# Editing a minibinder against Bypass-of-forespore protein C

The target, Bypass-of-forespore protein C from Paenibacillus psychroresistens: MDESLKLAEMCINSTSVGKLEKSRKKAIYMSFANLIKQLKKQLKSGKRRLTLGLILFMLGGAYIGMGKWKAFDSLEATVAPETQQQQVLDQIEHSGNAHRVFAQKVYVCGQELAEIGKLSSDQIAQYYKDHPQDKIKLTNEGQVYFVEQVDDISAACKHNAFFGLDKHGSLSLFEGPPNEEKIIRTFFQLNVEHLKTSLPQGTYNQLKQGIPISDLAEYNSVLSTFSDYAIEVTGRS

The starting binder, 81 residues long: MEFEFELLVPAGDKKFSEEEVRLYGERAELKSLFRIRRYLRERGIKVNVEDGKPPPMRARYEYVYIDGRLFLKIRVISEVQ

Backbone model:
Amino acid sequence: MDESLKLAEMCINSTSVGKLEKSRKKAIYMSFANLIKQLKKQLKSGKRRLTLGLILFMLGGAYIGMGKWKAFDSLEATVAPETQQQQVLDQIEHSGNAHRVFAQKVYVCGQELAEIGKLSSDQIAQYYKDHPQDKIKLTNEGQVYFVEQVDDISAACKHNAFFGLDKHGSLSLFEGPPNEEKIIRTFFQLNVEHLKTSLPQGTYNQLKQGIPISDLAEYNSVLSTFSDYAIEVTGRS
Amino acid sequence: MEFEFELLVPAGDKKFSEEEVRLYGERAELKSLFRIRRYLRERGIKVNVEDGKPPPMRARYEYVYIDGRLFLKIRVISEVQ
């Protein structure tokens, strides 16, 4: 952890921590209260269209979302992917064949692939039970993949990934320096004039050279910083 | 409010050229900004992007030896209103 960031955190905490916490809680409460008021308006105006379940769903979502909206989204996604996952398991079982099985780790940047071996359908089912967070895939070639999503950047990206400006003016992640034009991912187009007036003088030069990333926190900070200078596609301005 | 960030750049056998020092200084300033903005966002403090001018940043440069190896040390001091 960067000691300079710890110092900045301590300074900010000592001057305004209490005010900031109250402000965040107040904003969340007011948004929630406005939602309830809007629901009550609809209840008065549309008596036949009202269900107690809809009201409870909206209120339940707000309570969960205040501290755990990640879990709420995960629950909905889990239900849908689990149905598809069981269909893949059923296909493997009905095949009656052994399959080559791979463990794939998919990072925010980069991936890692390892062959587990050739497993029977029973062994694959057991592996799935032992790794409930993994998603199972079956290819047309009969290969089985257990895919783990890792909320981190891979070691390869830490050594060789750079943020930069591509030839179309978009913020992109590159394999190697941006002048080699090996794009891993493109994020959004940048308003270069705006960022030049609001960010440090040499920012444009750094984008042209490539900004290496060292960890997930820096990866996310680069995206969040430059997202304030993204050109909005929906506005067409 | 005052923030400090330090970047150590291995220099090898020779000091960096003037152009290289400038480029590393620009990198240090930008990385300092990334850390400050992350810190503020994590605490719910909105960053005003309509200032018209970037916040002042000052860089100090020093060559140091660490375990017999030469480094350029860049200290960035930032003032955030």

The site spans the target's helices and loops from Thr197 to Tyr229, mixing nonpolar residues such as Pro200, Ile211 and Val222 with polar Gln206 and acidic Glu218 and Asp228. All structures and outcomes here are computed predictions, not assay results. Each variant is compared with the template, the best design so far, and edited positions always belong to the binder.

## Valine in place of Glu26, histidine in place of Arg35

Problem: What do these two helix edits do to the starting design?

Solution: Predicted affinity falls. Val26 still touches target Gly202 and Gln206, and position 35 remains without steady contact. The binder shifts, its Leu30 trading target Ile211 for Pro200, though neither edit can be singled out.

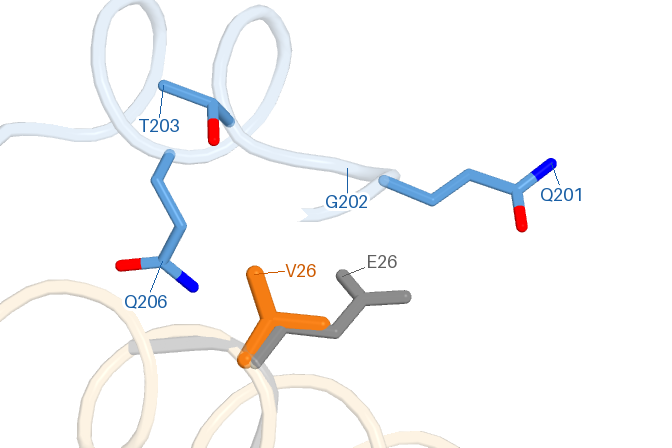
Valine in place of Glu26 near target Gly202 and Gln206, with old side chains gray, new ones orange and target residues blue. Only one of the repeated predictions is pictured each time, with dashes for its possible hydrogen bonds; the description keeps to bonds found in a majority of the models.

## Threonine in place of Phe5, tyrosine of Phe34, histidine of Tyr39, asparagine of Gly52

Problem: How do these strand, helix and loop edits combine?

Solution: The predicted effect is strongly negative, with no reliable placement of the binder. Phe34 lies against target Ile211, Val222 and Phe226, where a hydroxyl may be costly to bury. Tyr39's hydrogen bond to the target's Ala8 backbone is also at risk.

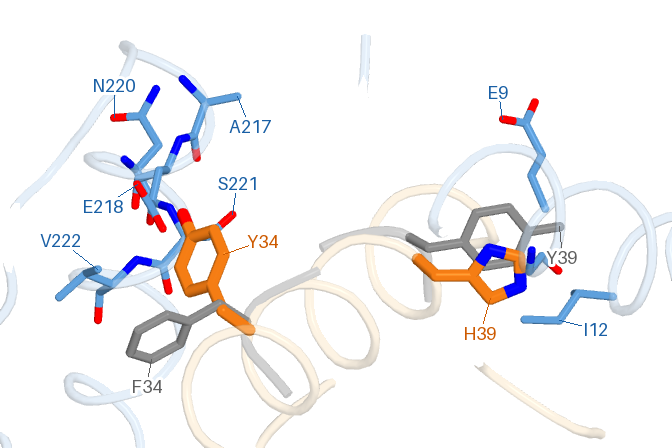
Tyr34 and His39 overlaid on the template's pose, with target Ala8, Glu9 and Val222.

## Glutamate in place of Leu23, glutamine of Arg27, phenylalanine of Leu30, histidine of Tyr39

Problem: What follows when all four helix positions change?

Solution: Predicted affinity falls sharply, and the docking becomes uncertain. The template's Leu23, Arg27 and Leu30 all meet target Gln206, the first two through hydrogen bonds, so these edits may disturb one shared anchor.

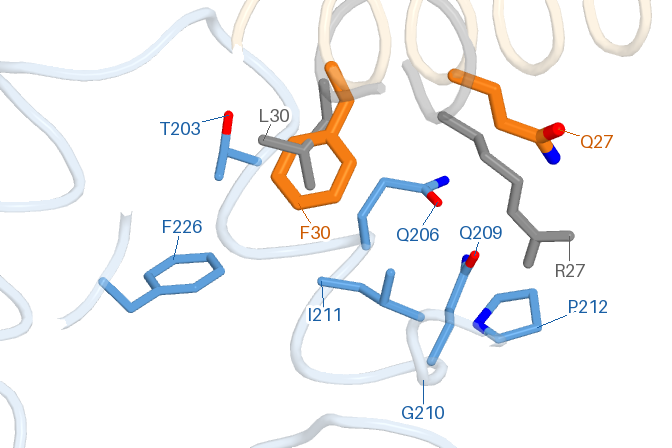
Phe30 and Gln27 with target Thr203, Gln206 and Ile211.

## Tryptophan in place of Arg27, isoleucine of Met57

Problem: How do more hydrophobic residues fare at these helix and strand positions?

Solution: The predicted effect is very negative, leaving no dependable pose. A rigid indole probably cannot reproduce Arg27's hydrogen bond to target Gln206, while branched isoleucine may fit target Pro200 less well than flexible methionine.

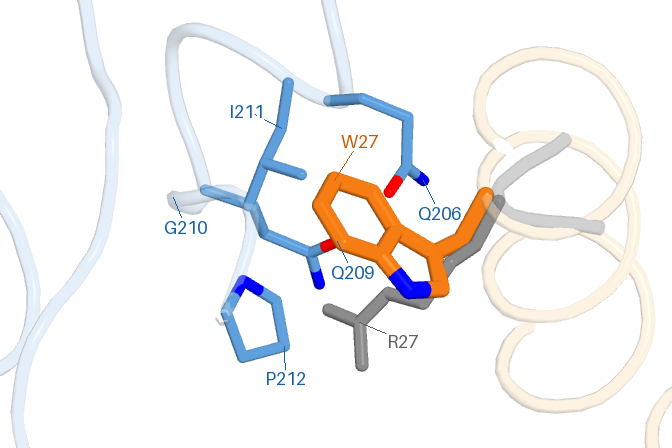
Trp27 overlaid on the template's pose, near target Gln206 and Pro212.

## Isoleucine in place of Leu33, serine of Arg37, methionine of Ile45, tyrosine of Gly52

Problem: What comes of two helix edits plus two loop edits?

Solution: Predicted affinity falls steeply, with no settled binding mode. Serine cannot replace Arg37's salt bridge to target Asp228, and Leu33's packing on target Pro200 may also suffer. The loop positions have little contact to lose.

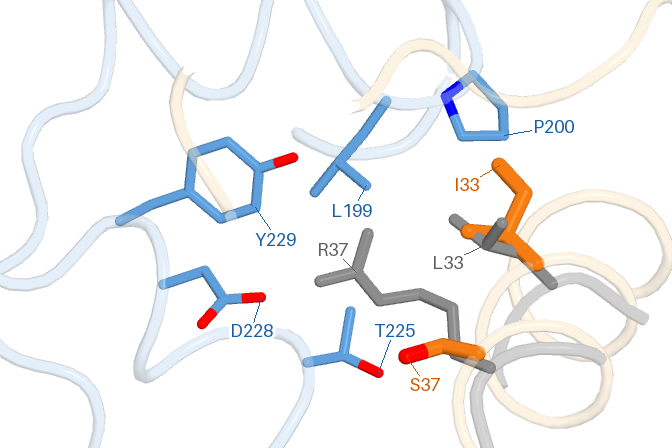
Ser37 and Ile33 overlaid on the template's pose, near target Pro200 and Asp228.

## Leucine in place of Arg35, histidine of Tyr39

Problem: How does this helix pair affect the complex?

Solution: The predicted effect is heavily negative, and the pose is unreliable. Arg35 has no steady partner, whereas Tyr39 contacts target Ala8 and Glu9. Shorter histidine may miss them, although it is never tested alone.

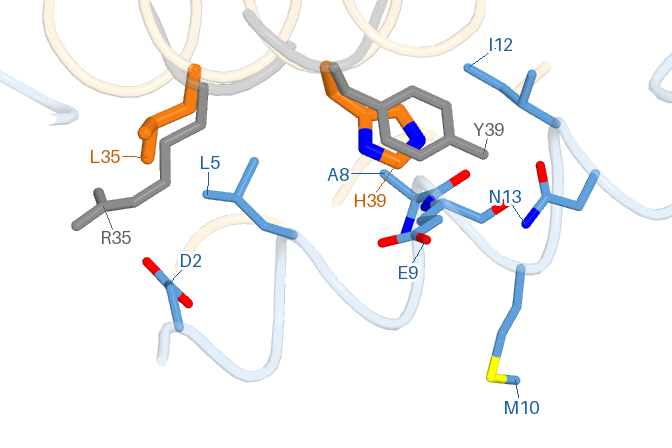
His39 and Leu35 overlaid on the template's pose, near target Ala8 and Glu9.

## Valine in place of Phe5, arginine of Leu23, aspartate of Glu26, tyrosine of Lys31

Problem: What do one strand edit and three helix edits yield?

Solution: Predicted affinity falls a long way, without a credible pose. Lys31 pairs with target Glu218 and hydrogen-bonds to the target's Pro212 backbone. Neutral tyrosine cannot form that salt bridge, one possible cause among several.

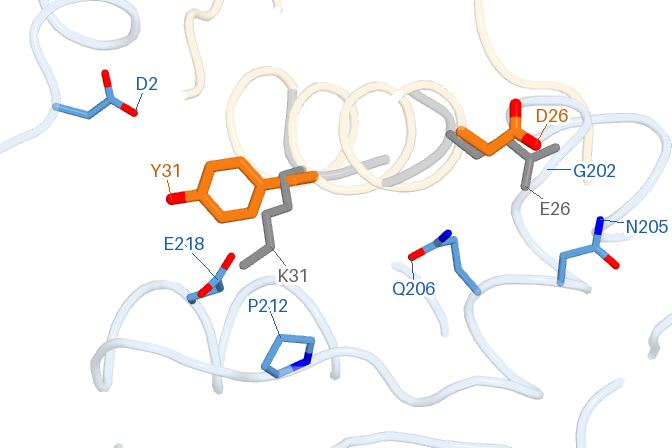
Tyr31 and Asp26 overlaid on the template's pose, with target Gln206, Pro212 and Glu218.

## Leucine in place of Glu26, glutamate of Val49, isoleucine of Gly52, arginine of Lys73

Problem: How does a variant edited in helix, loop and strand behave?

Solution: The predicted effect is severely negative, and placement is doubtful. Val49 rests on target Asp228 and Tyr229, so glutamate could bring like charges together. Replacing Gly52 may also restrict the loop.

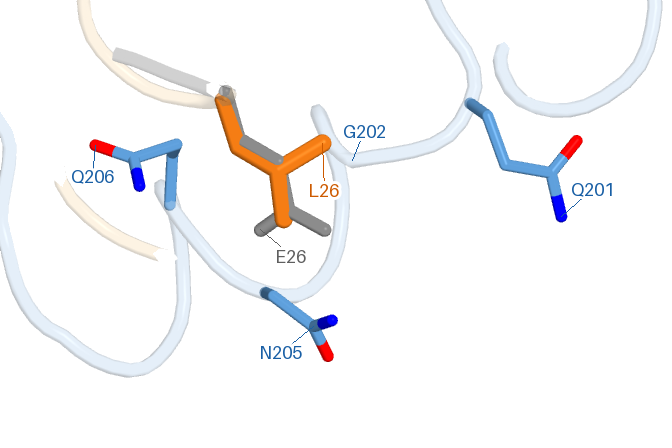
Leu26 overlaid on the template's pose, near target Gly202 and Gln206.

## Tyrosine in place of Glu2, leucine of Phe3, asparagine of Phe34, leucine of Arg37

Problem: What happens when the first strand and mid-helix change together?

Solution: Predicted affinity falls greatly, and no convincing complex emerges. Polar Asn34 would face the target's nonpolar Ile211 and Val222, while Leu37 offers target Asp228 no charge. Both seem mismatched.

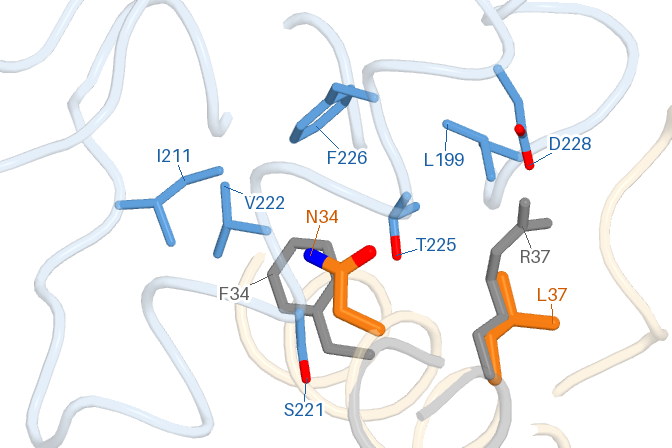
Asn34 and Leu37 overlaid on the template's pose, near target Val222, Thr225 and Asp228.

## Aspartate in place of Glu4, lysine of Arg37

Problem: What is the effect of these charge-preserving strand and helix edits?

Solution: The predicted effect is negative. Position 4 has no steady contact before or after. In a shifted pose, Lys37 still touches target Thr225 but loses the bridge to Asp228, suggesting that arginine's reach and geometry matter here.

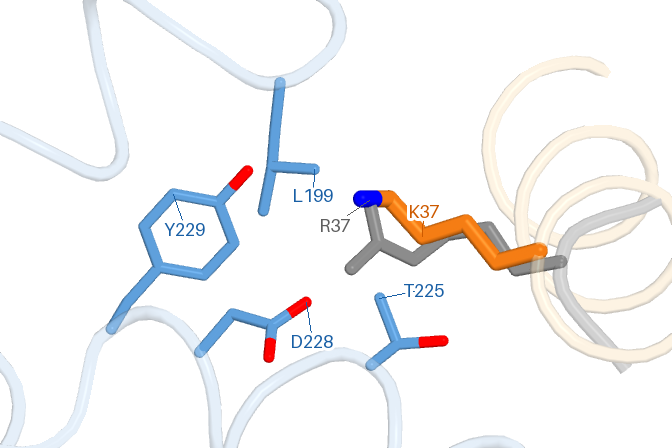
Lysine in place of Arg37, with target Thr225, Asp228 and Tyr229.

## Serine in place of Phe5, phenylalanine of Arg43

Problem: How does a strand edit combine with one at the helix's end?

Solution: Predicted affinity falls markedly, with no trustworthy pose. Phenylalanine cannot maintain Arg43's salt bridge to target Glu9. Phe5 has no steady target contact, but might support the binder's fold.

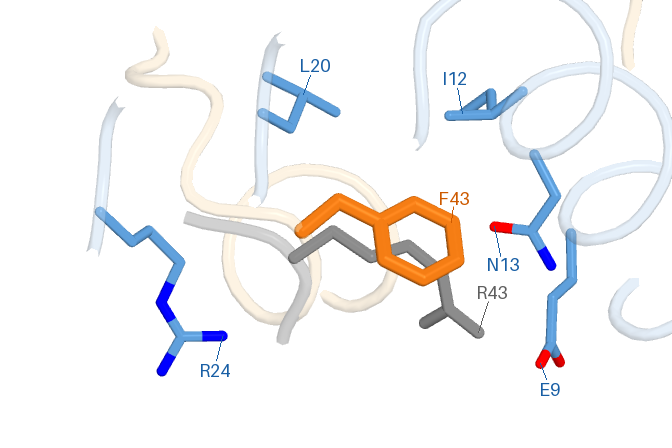
Phe43 overlaid on the template's pose, near target Glu9 and Ile12.

## Phenylalanine in place of Leu23, proline of Val49

Problem: What do rings bring to these helix and loop positions?

Solution: Predicted affinity rises, and this variant becomes the template. Phe23 keeps the backbone hydrogen bond to target Gln206 and packing on Gln209, adding packing on Gln206. Pro49 preserves valine's contacts, including backbone hydrogen bonds to target His194 and Ser198, and may stiffen the loop. The pose shifts, and either edit could account for the gain.

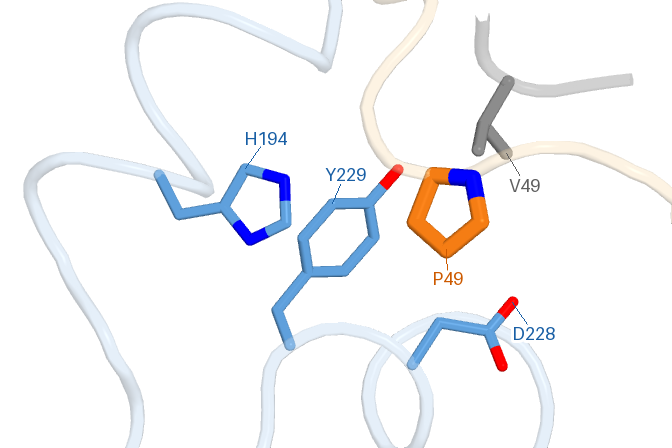
Proline in place of Val49, with target His194, Asp228 and Tyr229.

## Methionine in place of Glu26, aspartate of Leu30, isoleucine of Leu33, glutamate of Arg37

Problem: How does the new template respond to four edits along one helix face?

Solution: The predicted effect is strongly negative, with the binder's position unresolved. Asp30 would put charge where leucine packs against target Thr203 and Gln206. Glu37 would probably repel target Asp228, arginine's partner.

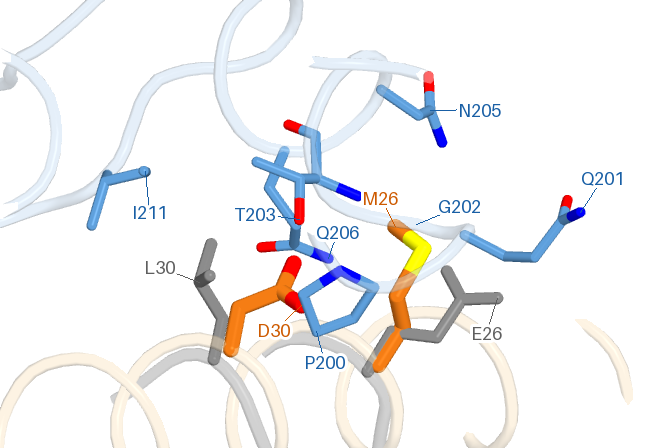
Asp30 and Met26 overlaid on the template's pose, near target Gly202, Thr203 and Gln206.

## Valine in place of Phe3, alanine of Glu4, lysine of Arg27, isoleucine of Arg41

Problem: What results from shrinking two strand residues and replacing two helix arginines?

Solution: Predicted affinity falls sharply, and the binder docks differently. Lys27 only grazes target Gln206, without arginine's hydrogen bonds to it and the Gly210 backbone. Ile41 merely brushes target Ser224 and loses the Asp228 salt bridge. These losses plausibly matter more than the strand edits.

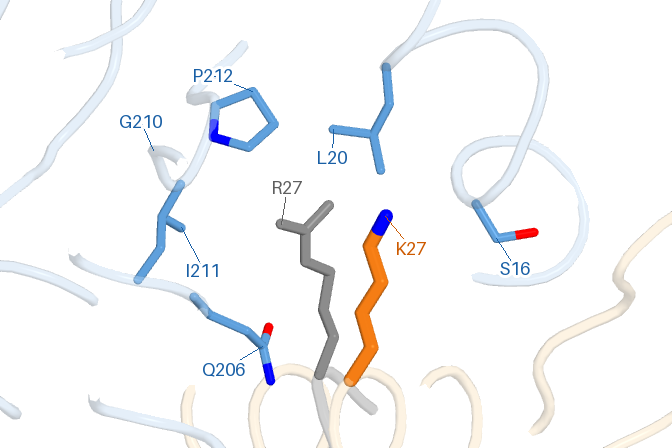
Lysine in place of Arg27, with target Gln206, Gly210 and Pro212.

## Methionine in place of Glu4, glutamine of Glu26, phenylalanine of Leu30, glutamine of Arg37

Problem: How does a variant with three fewer charged residues fare?

Solution: The predicted effect is very negative, and no pose is secure. Gln37 cannot form arginine's salt bridge with target Asp228, and Phe30 may crowd target Thr203 and Gln206, where leucine fits.

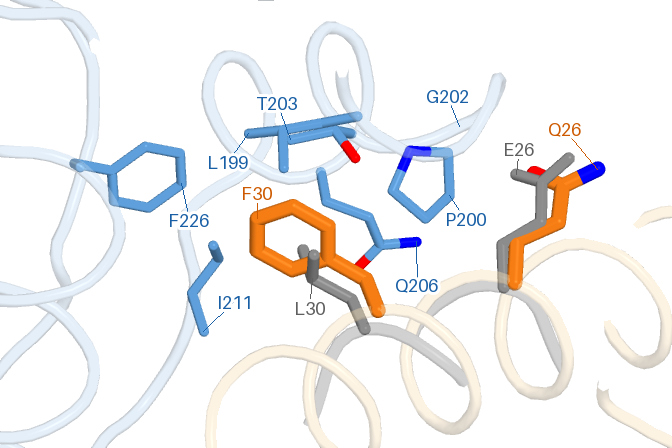
Phe30 and Gln26 overlaid on the template's pose, near target Thr203, Gln206 and Ile211.

## Lysine in place of Leu33, asparagine of Lys53

Problem: What happens when the helix gains a lysine and the loop loses one?

Solution: Predicted affinity falls steeply, leaving the docking in doubt. Leu33 covers target Pro200, a nonpolar ring unlikely to welcome charge. Lys53 only skims target Ser198, so contacts say little about its role.

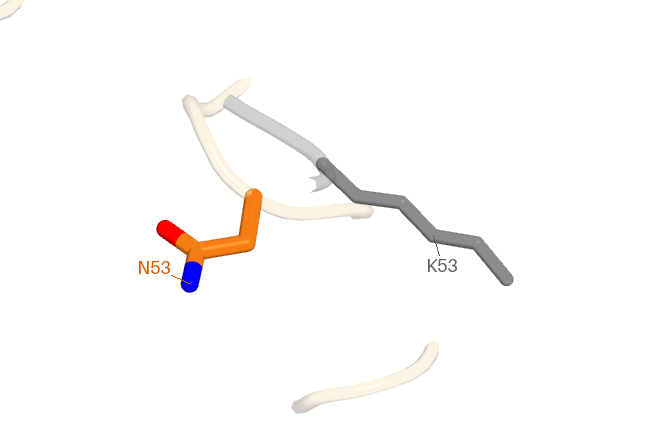
Asn53 overlaid on the template's pose, with no target residue near enough to draw.

## Methionine in place of Leu7, tyrosine of Leu33, isoleucine of Phe34, lysine of Arg41

Problem: What do this strand edit and three helix edits do together?

Solution: The predicted effect is positive, making this variant the template. Tyr33 extends packing from target Pro200 to Leu199 as the pose shifts. Ile34 keeps target Val222 and Thr225, exchanging Ile211 and Phe226 for Ser221. Lys41 releases target Ser224 but retains the Asp228 bridge, and position 7 stays without steady contact. Broader nonpolar coverage may help, though no edit is isolated.

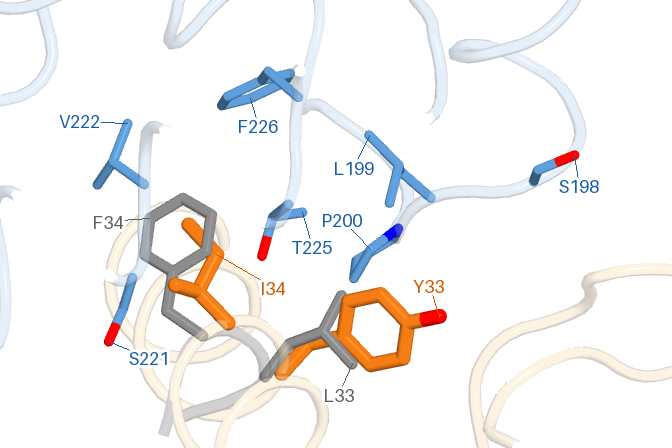
Ile34 and Tyr33 with target Leu199, Pro200, Val222 and Thr225.

## The resulting design

The best design overall carries Met7, Phe23, Tyr33, Ile34, Lys41 and Pro49: MEFEFEMLVPAGDKKFSEEEVRFYGERAELKSYIRIRRYLKERGIKVNPEDGKPPPMRARYEYVYIDGRLFLKIRVISEVQ

Its predicted affinity is far above the starting binder's, and its interface is modelled with confidence.

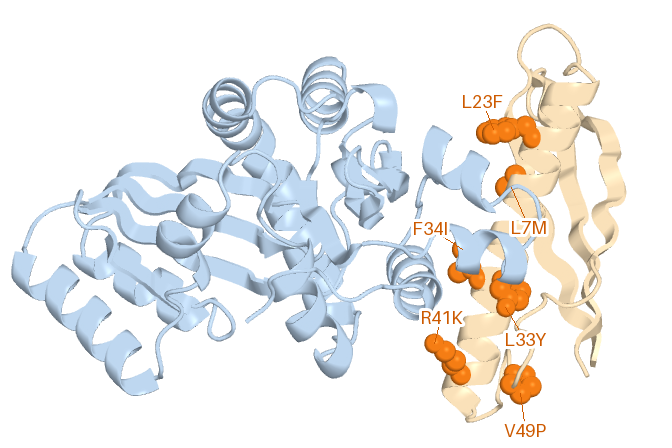
The final complex, with the target pale blue, the binder pale orange and side chains that differ from the start as orange spheres.

## What this target wants

The predictions favor one binder helix with both nonpolar and basic contacts. Phe23, Arg27 and Leu30 surround target Gln206. Tyr33, with the binder's Pro54 and Met57, covers target Pro200, while hydrophobic position 34 meets target Val222 and Thr225. Lys31 pairs with target Glu218, and positions 37 and 41 with Asp228. Arginine appears preferable at 27 and 37, whereas lysine serves at 41. Proline suits the loop at 49.

The predictions disfavor charge at 23, 30, 33 and 49, phenylalanine at 30, tyrosine or asparagine at 34, histidine at 39, and loss of the basic residues facing target acids. Because every variant combines edits, each preference remains an inference.